Design review: a minibinder against sporulation protein Cse60

The starting design is a 93-residue minibinder that sets one strand alongside a strand of its target, sporulation protein Cse60 from an unclassified Candidatus Sumerlaeota, and lays a helix across the adjoining sheet. All structures and binding effects described here are computed predictions, not measurements.

Target sequence: MNINDDDKIVVSILTAGDEASLEEKINNYLRNNPDKVLVAMQLEQVEYHARTGVVDFGLLVIMTMKIKK

Starting design: DPSEDQLLDLGEKIARLIVLHPGRDNFEIEINGQVISFTDETSAELTFDFGNNTVTITIEIDDDGRVTIEIEMTDNDTGEVDSIRIRFRLPPQ

Backbone model:
């Protein structure tokens, strides 16, 4: 029965201020969660607007994973 | 005064709730032990006090599954605003 594969989907969301920091967080997450297999990733840009008028950009990733049986 | 990291952290938590509960009738978030619910509308706004700041969260989900989250934190004494905007498409089911 294949319907239970969808019940084992796990999503994690990570943010960071730059690509290098995000890559480190992704690698750390996967190292610490060897029972999870990465199925898909969505990378998005986040806009931060400081009270000073400065605009800065961060990153957000949505990681879709399956848990190994 | 929240930092960029604090607003990013709040936005990350809201995005997770939206992604993990597709097709649900409402969204709930807990802030400082308070549970706050959205309706199942495609556009929702939530405003609450956090210390001397007013926090406004705006969520829009369009019919293509694109999500926009805006979080504004306003200092009630000065009116100064920090904000973030997060946009993503809901992952496939």
């Amino acid at each position: 029965m294949n319907i239970n594969d969808d019940d084992k989907i796990v999503v994690s969301i990570l943010t960071a201020g730059d690509e290098a920091s995000l890559e480190e967080k992704i690698n750390n997450y996967l190292r610490n969660n060897p029972d999870k297999v990465l199925v898909a990733m969505q990378l998005e840009q986040v806009e931060y607007h400081a009270r000073t008028g400065v605009v800065d950009f961060g990153l957000l990733v949505i990681m879709t994973m399956k848990i190994k049986k | 005064d929240p930092s960029e990291d604090q607003l990013l952290d709040l936005g990350e938590k809201i995005a997770r709730l939206i992604v993990l509960h597709p097709g649900r009738d409402n969204f709930e978030i807990e802030i400082n032990g308070q549970v706050i619910s959205f309706t199942d509308e495609t556009s929702a706004e939530l405003t609450f006090d956090f210390g001397n700041n007013t926090v406004t969260i705006t969520i829009e989900i369009d019919d293509d599954g694109r999500v926009t989250i805006e979080i504004e934190m306003t200092d009630n004494d000065t009116g100064e605003v920090d904000s973030i905007r997060i946009r993503f498409r809901l992952p496939p089911q």

In the binder's sixth strand, Val81, Ser83 and Arg85 pair through their backbones with target Arg51, His49 and Glu47. Binder Glu80 and Asp82 form salt bridges with target Arg51, while binder Ile84, Ile86 and Phe88 cover a patch that includes target Val46, Tyr48, Leu60 and Ile62. From the first helix, binder Glu4 and Leu7 rest on target Tyr48, and binder Glu12 hydrogen-bonds to target Thr15. Each step mutates the incumbent, the best binder design so far, and is judged against it.

Step 1. Mutating glutamate 4 to phenylalanine, glutamate 12 to histidine and arginine 16 to aspartate is expected to give a far weaker binder. No reliable pose emerges. Binder Glu12 had hydrogen-bonded to both the backbone and side chain of target Thr15, which histidine may not reproduce, though any of these helix mutations could contribute.

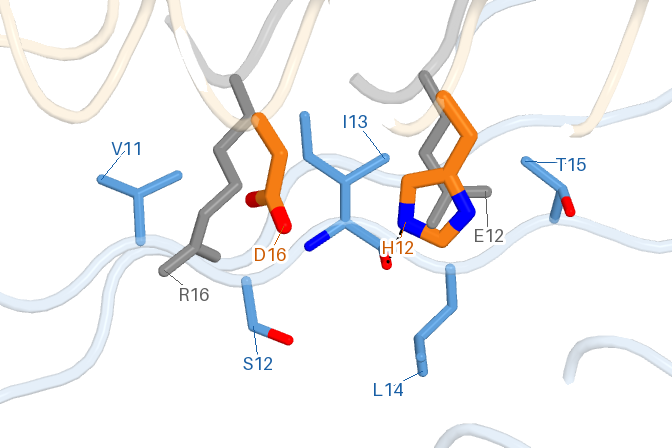
Glutamate 12 to histidine and arginine 16 to aspartate near target Val11, Ile13 and Thr15, with old side chains gray, new ones orange and target residues blue. These views use one predicted model apiece and draw its polar contacts as dashes; the text goes by what most predictions agree on, which may be fewer bonds.

Step 2. With serine 83 to threonine and isoleucine 84 to leucine, a much weaker binder is expected. Binder Ser83 had paired with target His49, and binder Ile84 had covered target Val46 and Tyr48. The variant cannot be placed with confidence, and those contacts do not explain why such conservative mutations cost so much.

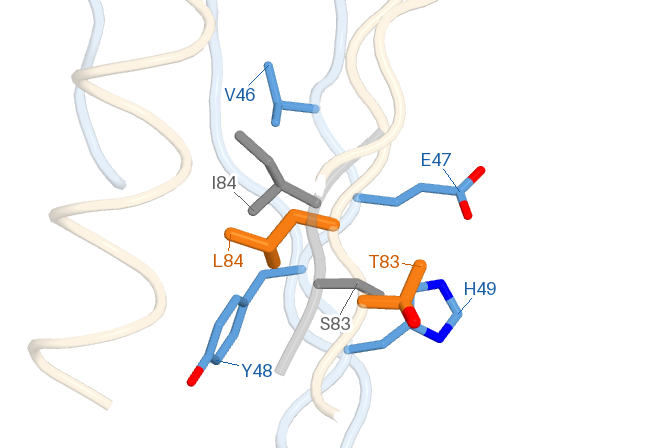
Isoleucine 84 to leucine and serine 83 to threonine, overlaid on the earlier pose beside target Val46, Tyr48 and His49.

Step 3. Glutamate 12 to valine, alanine 15 to methionine and aspartate 82 to leucine are expected to make a far weaker binder. Its position is uncertain. Hydrocarbon side chains cannot replace the carboxylates' bonds to target Thr15, Tyr48 and Arg51, a plausible reason for the loss.

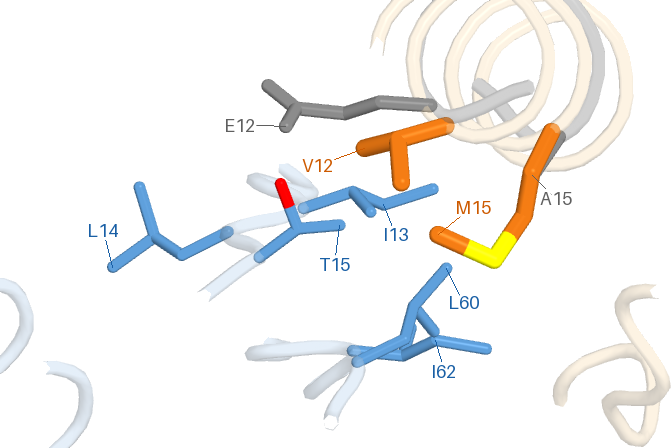
Glutamate 12 to valine and alanine 15 to methionine, overlaid on the earlier pose near target Ile13, Thr15 and Leu60.

Step 4. The variant carrying proline 2 to tyrosine and proline 91 to serine is expected to be a much weaker binder. It has no dependable pose, although binder Pro2 had no lasting contact and Pro91 only grazed target Gln42 and Thr64. The contacts offer little explanation; lost proline rigidity is one possibility.

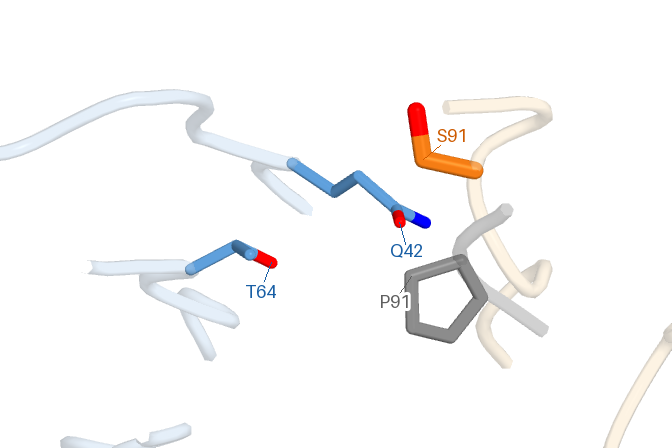
Proline 91 to serine, overlaid on the earlier pose near target Gln42 and Thr64.

Step 5. Mutating glutamate 4 to lysine, glutamine 6 to phenylalanine and isoleucine 84 to leucine is expected to give a stronger binder. Binder Glu4 had held a negative charge near target Asp56. Lysine forms a salt bridge there, stays on target Tyr48 and hydrogen-bonds to the backbone of target Phe57. Turning repulsion into attraction is the likeliest explanation, though it is not isolated: binder Phe6 has no steady contact, and Leu84 keeps isoleucine's partners. All three mutations pass into the new incumbent.

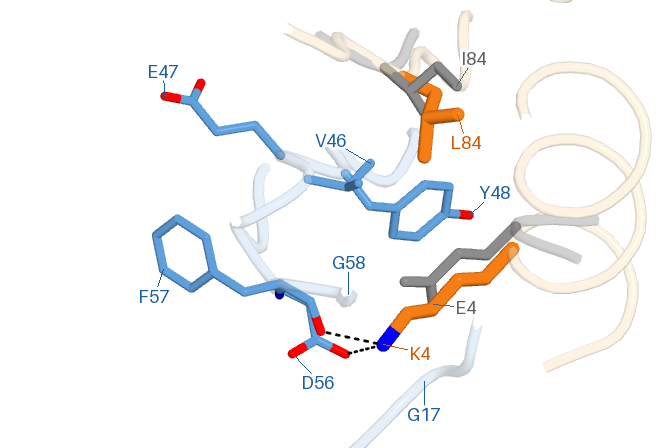
Glutamate 4 to lysine and isoleucine 84 to leucine, with target Val46, Tyr48, Asp56 and Phe57.

Step 6. After lysine 4 to isoleucine, glutamate 12 to asparagine and arginine 16 to glutamine, the expectation is a far weaker binder. No pose is convincing. Isoleucine cannot keep the salt bridge to target Asp56, and the shorter amides may fail to reach target Thr15 and the backbone of target Ile13.

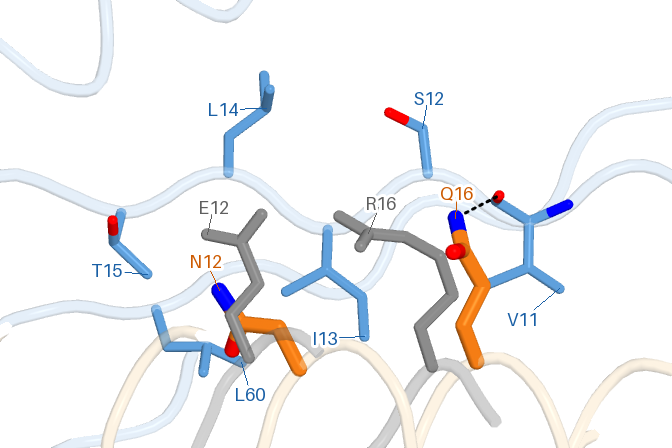
Glutamate 12 to asparagine and arginine 16 to glutamine near target Ile13, Leu14 and Thr15.

Step 7. Leucine 8 to methionine with serine 43 to arginine is expected to leave binding about the same. Binder Leu8 touched target Val46, and the longer, flexible methionine also reaches target Thr15 and Gly58. However, binder Glu12 slips off target Ile13, and binder Arg43 finds no steady partner. Neither mutation is kept.

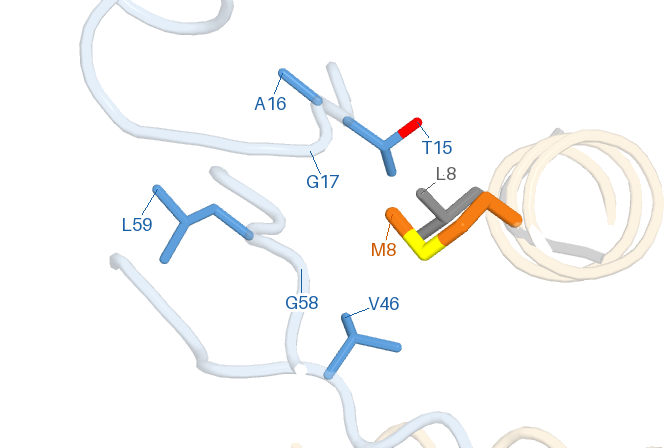
Leucine 8 to methionine among target Thr15, Val46 and Gly58.

Step 8. Arginine 16 to glutamine, valine 19 to serine and isoleucine 86 to glutamate are expected to yield a much weaker binder. It adopts a different pose, with none of these positions in steady contact. Polar groups probably suit neither target Val11 and Ile13, where the valine sat, nor target Val46 and Leu60, where glutamate would bring a charge onto a hydrophobic surface.

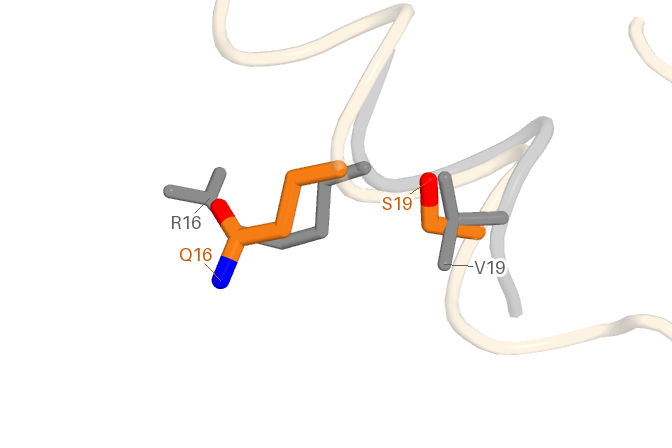
Valine 19 to serine and arginine 16 to glutamine, with the old binder overlaid on the new pose and no target residue near enough to draw.

Step 9. With leucine 84 to isoleucine and isoleucine 86 to tryptophan, the design is expected to be a far weaker binder. Both positions keep their partners, but binder Leu8 leaves target Val46, and binder Glu12 loses target Ile13 and its bond to the target Thr15 backbone. Since isoleucine at 84 sat comfortably in the starting design, the bulky tryptophan may be pushing the helix away.

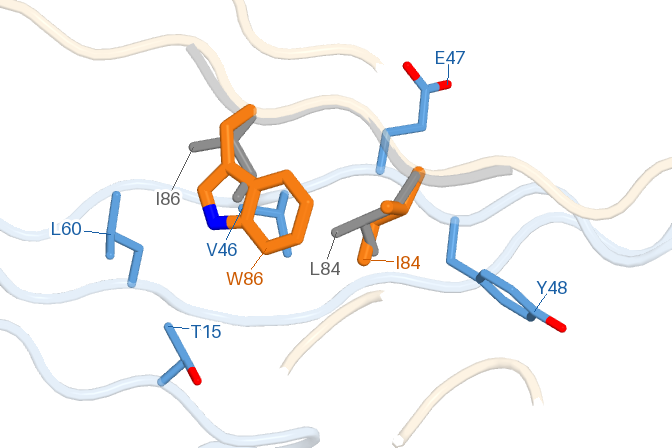
Leucine 84 to isoleucine and isoleucine 86 to tryptophan against target Val46, Tyr48 and Leu60.

Step 10. Aspartate 82 to serine and arginine 85 to tyrosine give what is expected to be a weaker binder. Serine touches target Tyr48 and Ala50 but lacks aspartate's hydrogen bonds and salt bridge to target Arg51. Tyrosine preserves backbone pairing with target Glu47 but forfeits that salt bridge. Binder Val81 also loses its backbone bond to target Arg51, suggesting that the charge pairs help hold the strands together.

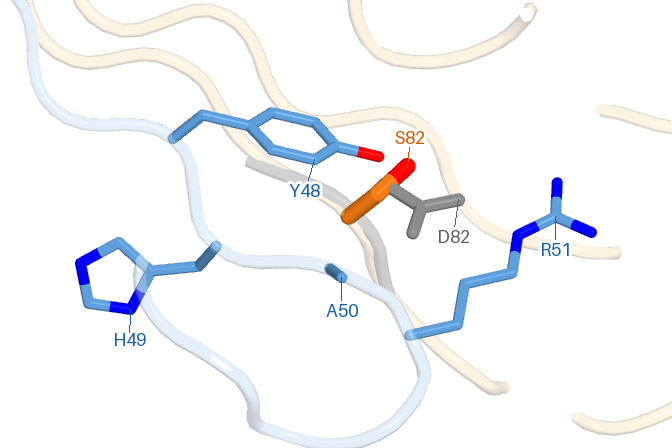
Aspartate 82 to serine beside target Tyr48, Ala50 and Arg51.

Step 11. Combining leucine 7 to glutamine, arginine 85 to phenylalanine and arginine 87 to tyrosine is expected to produce a much weaker binder. Its placement is unresolved. It gives up both the leucine on target Tyr48 and the positive charge facing target Glu47, and either could matter.

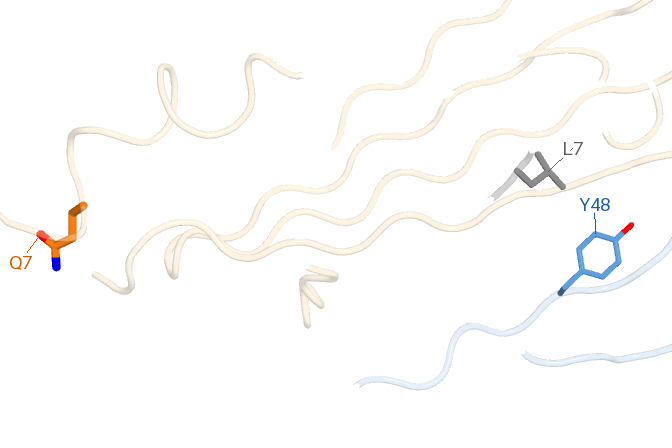
Leucine 7 to glutamine, overlaid on the earlier pose next to target Tyr48.

Step 12. From lysine 4 to proline and aspartate 82 to leucine, a far weaker binder is expected. The pose shifts, the salt bridges to target Asp56 and Arg51 vanish, and binder Asp1, Leu7 and Leu8 lose contacts too. Beyond removing a charge, proline may disturb the start of the helix.

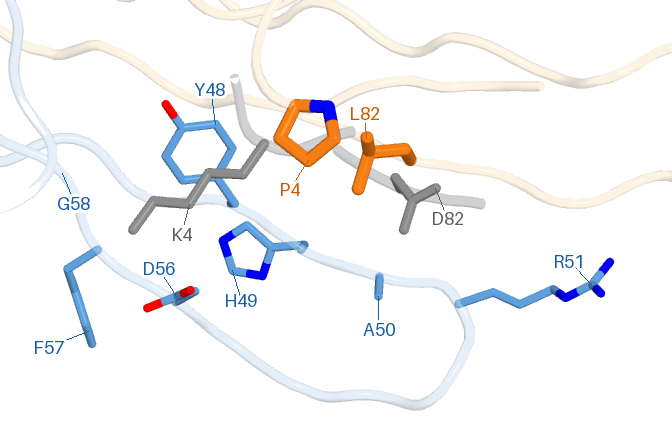
Aspartate 82 to leucine and lysine 4 to proline, with target Tyr48, Arg51 and Asp56.

Step 13. With leucine 8 to methionine and proline 22 to arginine, the design is expected to be a stronger binder. Methionine again extends from target Val46 to Thr15 and Gly58, while the loop arginine just brushes target Ile9 and Val11. Methionine brought no net gain in step 7, so binder Arg22 or the combination may be responsible, though such faint contact explains little. This variant becomes the incumbent.

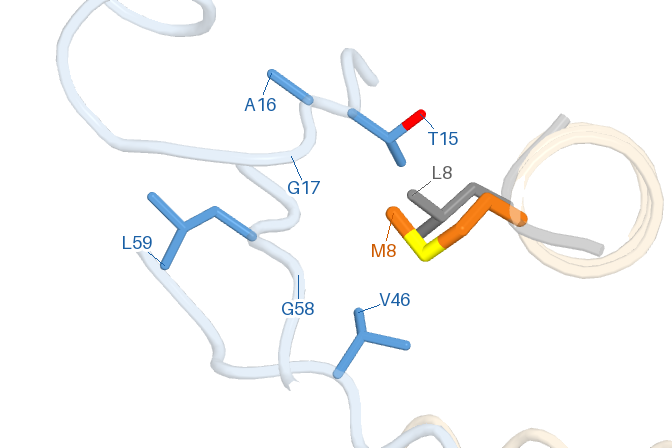
Leucine 8 to methionine beside target Thr15, Val46 and Gly58.

Step 14. Glutamate 12 to isoleucine and phenylalanine 88 to alanine are expected to make a much weaker binder. The pose moves, and neither new residue holds a contact. Isoleucine's side chain cannot hydrogen-bond to target Thr15, and alanine is probably too small to replace the ring against target Glu44 and Ile62.

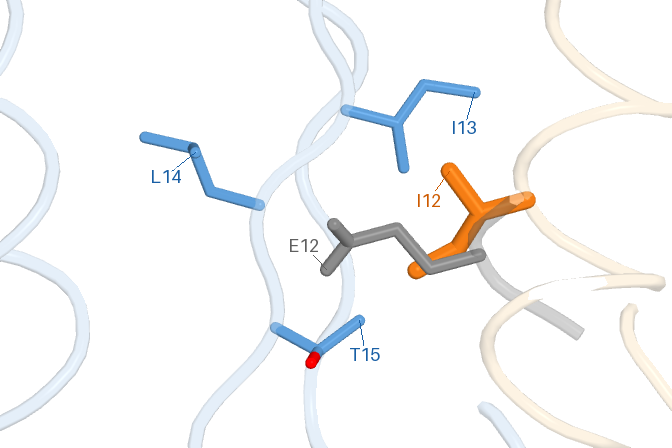
Glutamate 12 to isoleucine near target Ile13, Leu14 and Thr15.

Step 15. After methionine 8 to phenylalanine and serine 83 to threonine, a weaker binder is expected. Threonine retains the backbone bond to target His49, while phenylalanine trades target Thr15 for Tyr48. The rigid ring may crowd its neighbours, since binder Lys4 loses its bond to target Phe57 and binder Leu84 comes off target Tyr48.

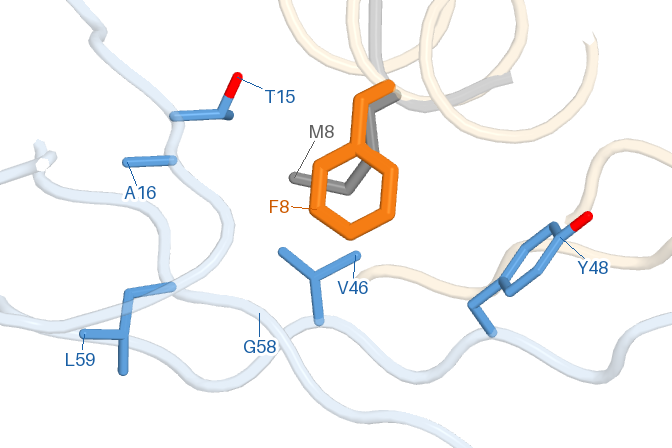
Methionine 8 to phenylalanine among target Thr15, Val46, Tyr48 and Gly58.

Step 16. Leucine 17 to glutamine, glutamate 41 to glycine and isoleucine 86 to valine are expected to give a binder of similar strength. The first two positions have no steady contact before or after. The smaller valine keeps target Val46 and releases Leu60, an apparently tolerable loss. The incumbent stays.

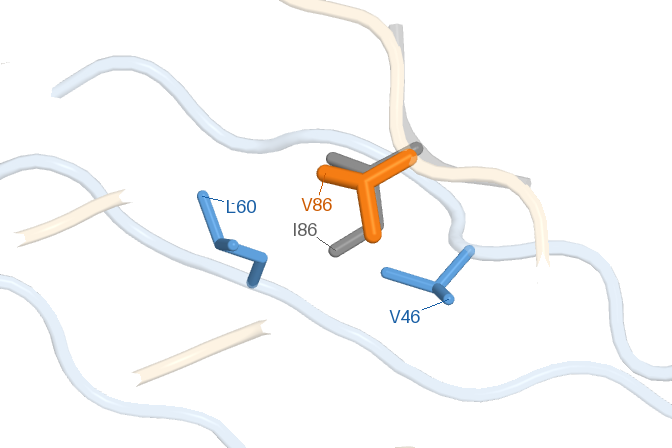
Isoleucine 86 to valine beside target Val46 and Leu60.

Step 17. The variant with aspartate 25 to glutamate and aspartate 77 to glutamate is expected to be a far weaker binder. The pose shifts and binder Glu12 leaves target Leu14. Neither loop position changes charge or steadily touches the target, so the contacts leave this result unexplained.

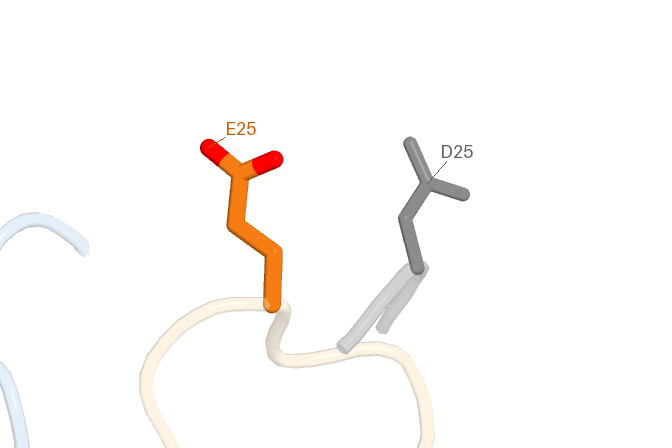
Aspartate 25 to glutamate, with the old binder overlaid on the new pose and no target residue within drawing range.

Step 18. Mutating arginine 16 to valine and valine 81 to tryptophan is expected to give a much weaker binder. Binder Val16 rests on target Ile13 but cannot make arginine's hydrogen bond to its backbone. Tryptophan keeps the backbone pairing with target Arg51. The lost bond or the added bulk may contribute, but neither clearly accounts for so large a drop.

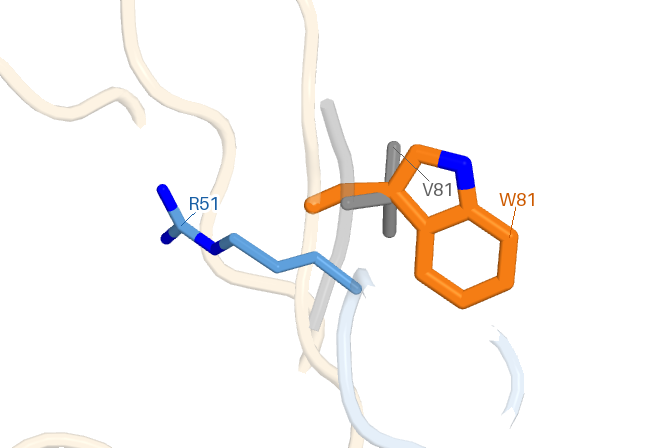
Valine 81 to tryptophan next to target Arg51.

The best design is the incumbent from step 13, which has a confidently predicted interface and is expected to be a far stronger binder than the start. It carries glutamate 4 to lysine, glutamine 6 to phenylalanine, leucine 8 to methionine, proline 22 to arginine and isoleucine 84 to leucine.

Final design: DPSKDFLMDLGEKIARLIVLHRGRDNFEIEINGQVISFTDETSAELTFDFGNNTVTITIEIDDDGRVTIEIEMTDNDTGEVDSLRIRFRLPPQ

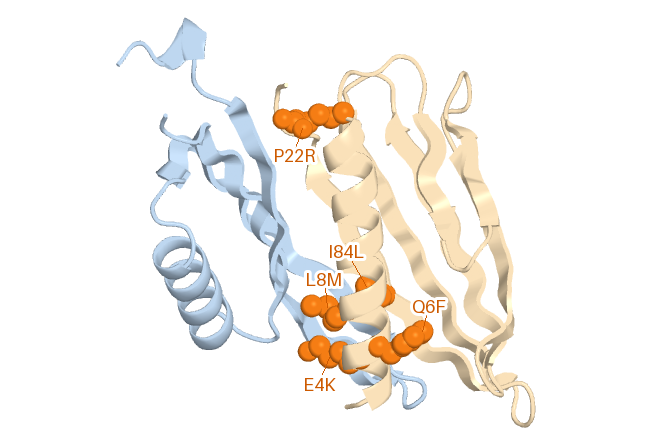
The final complex, with the target pale blue, the binder pale orange and side chains that differ from the start as orange spheres.

The predictions favor a binder that pairs a strand with target Glu47 through Arg51 and complements the surrounding charges. That means lysine at binder position 4 for target Asp56, acids at binder 75, 80 and 82 for target Arg51, and arginine at binder 85 for target Glu47. On the helix, they favor binder Glu12 and Arg16, long polar side chains that hydrogen-bond to target Thr15 and Ile13.

Between these anchors, the predictions favor moderately sized hydrophobic residues on the binder: leucine at 7 and 84, flexible methionine at 8, valine at 19 and isoleucine or valine at 86, with Phe88 covering target Ile62. They disfavor an acid near target Asp56, aromatic bulk at binder 8 or 86, a charge at 86, and removal of the carboxylates at 12 and 82. Because the mutations came in groups, each preference is an inference, and even mild changes in loops away from the interface deserve checking.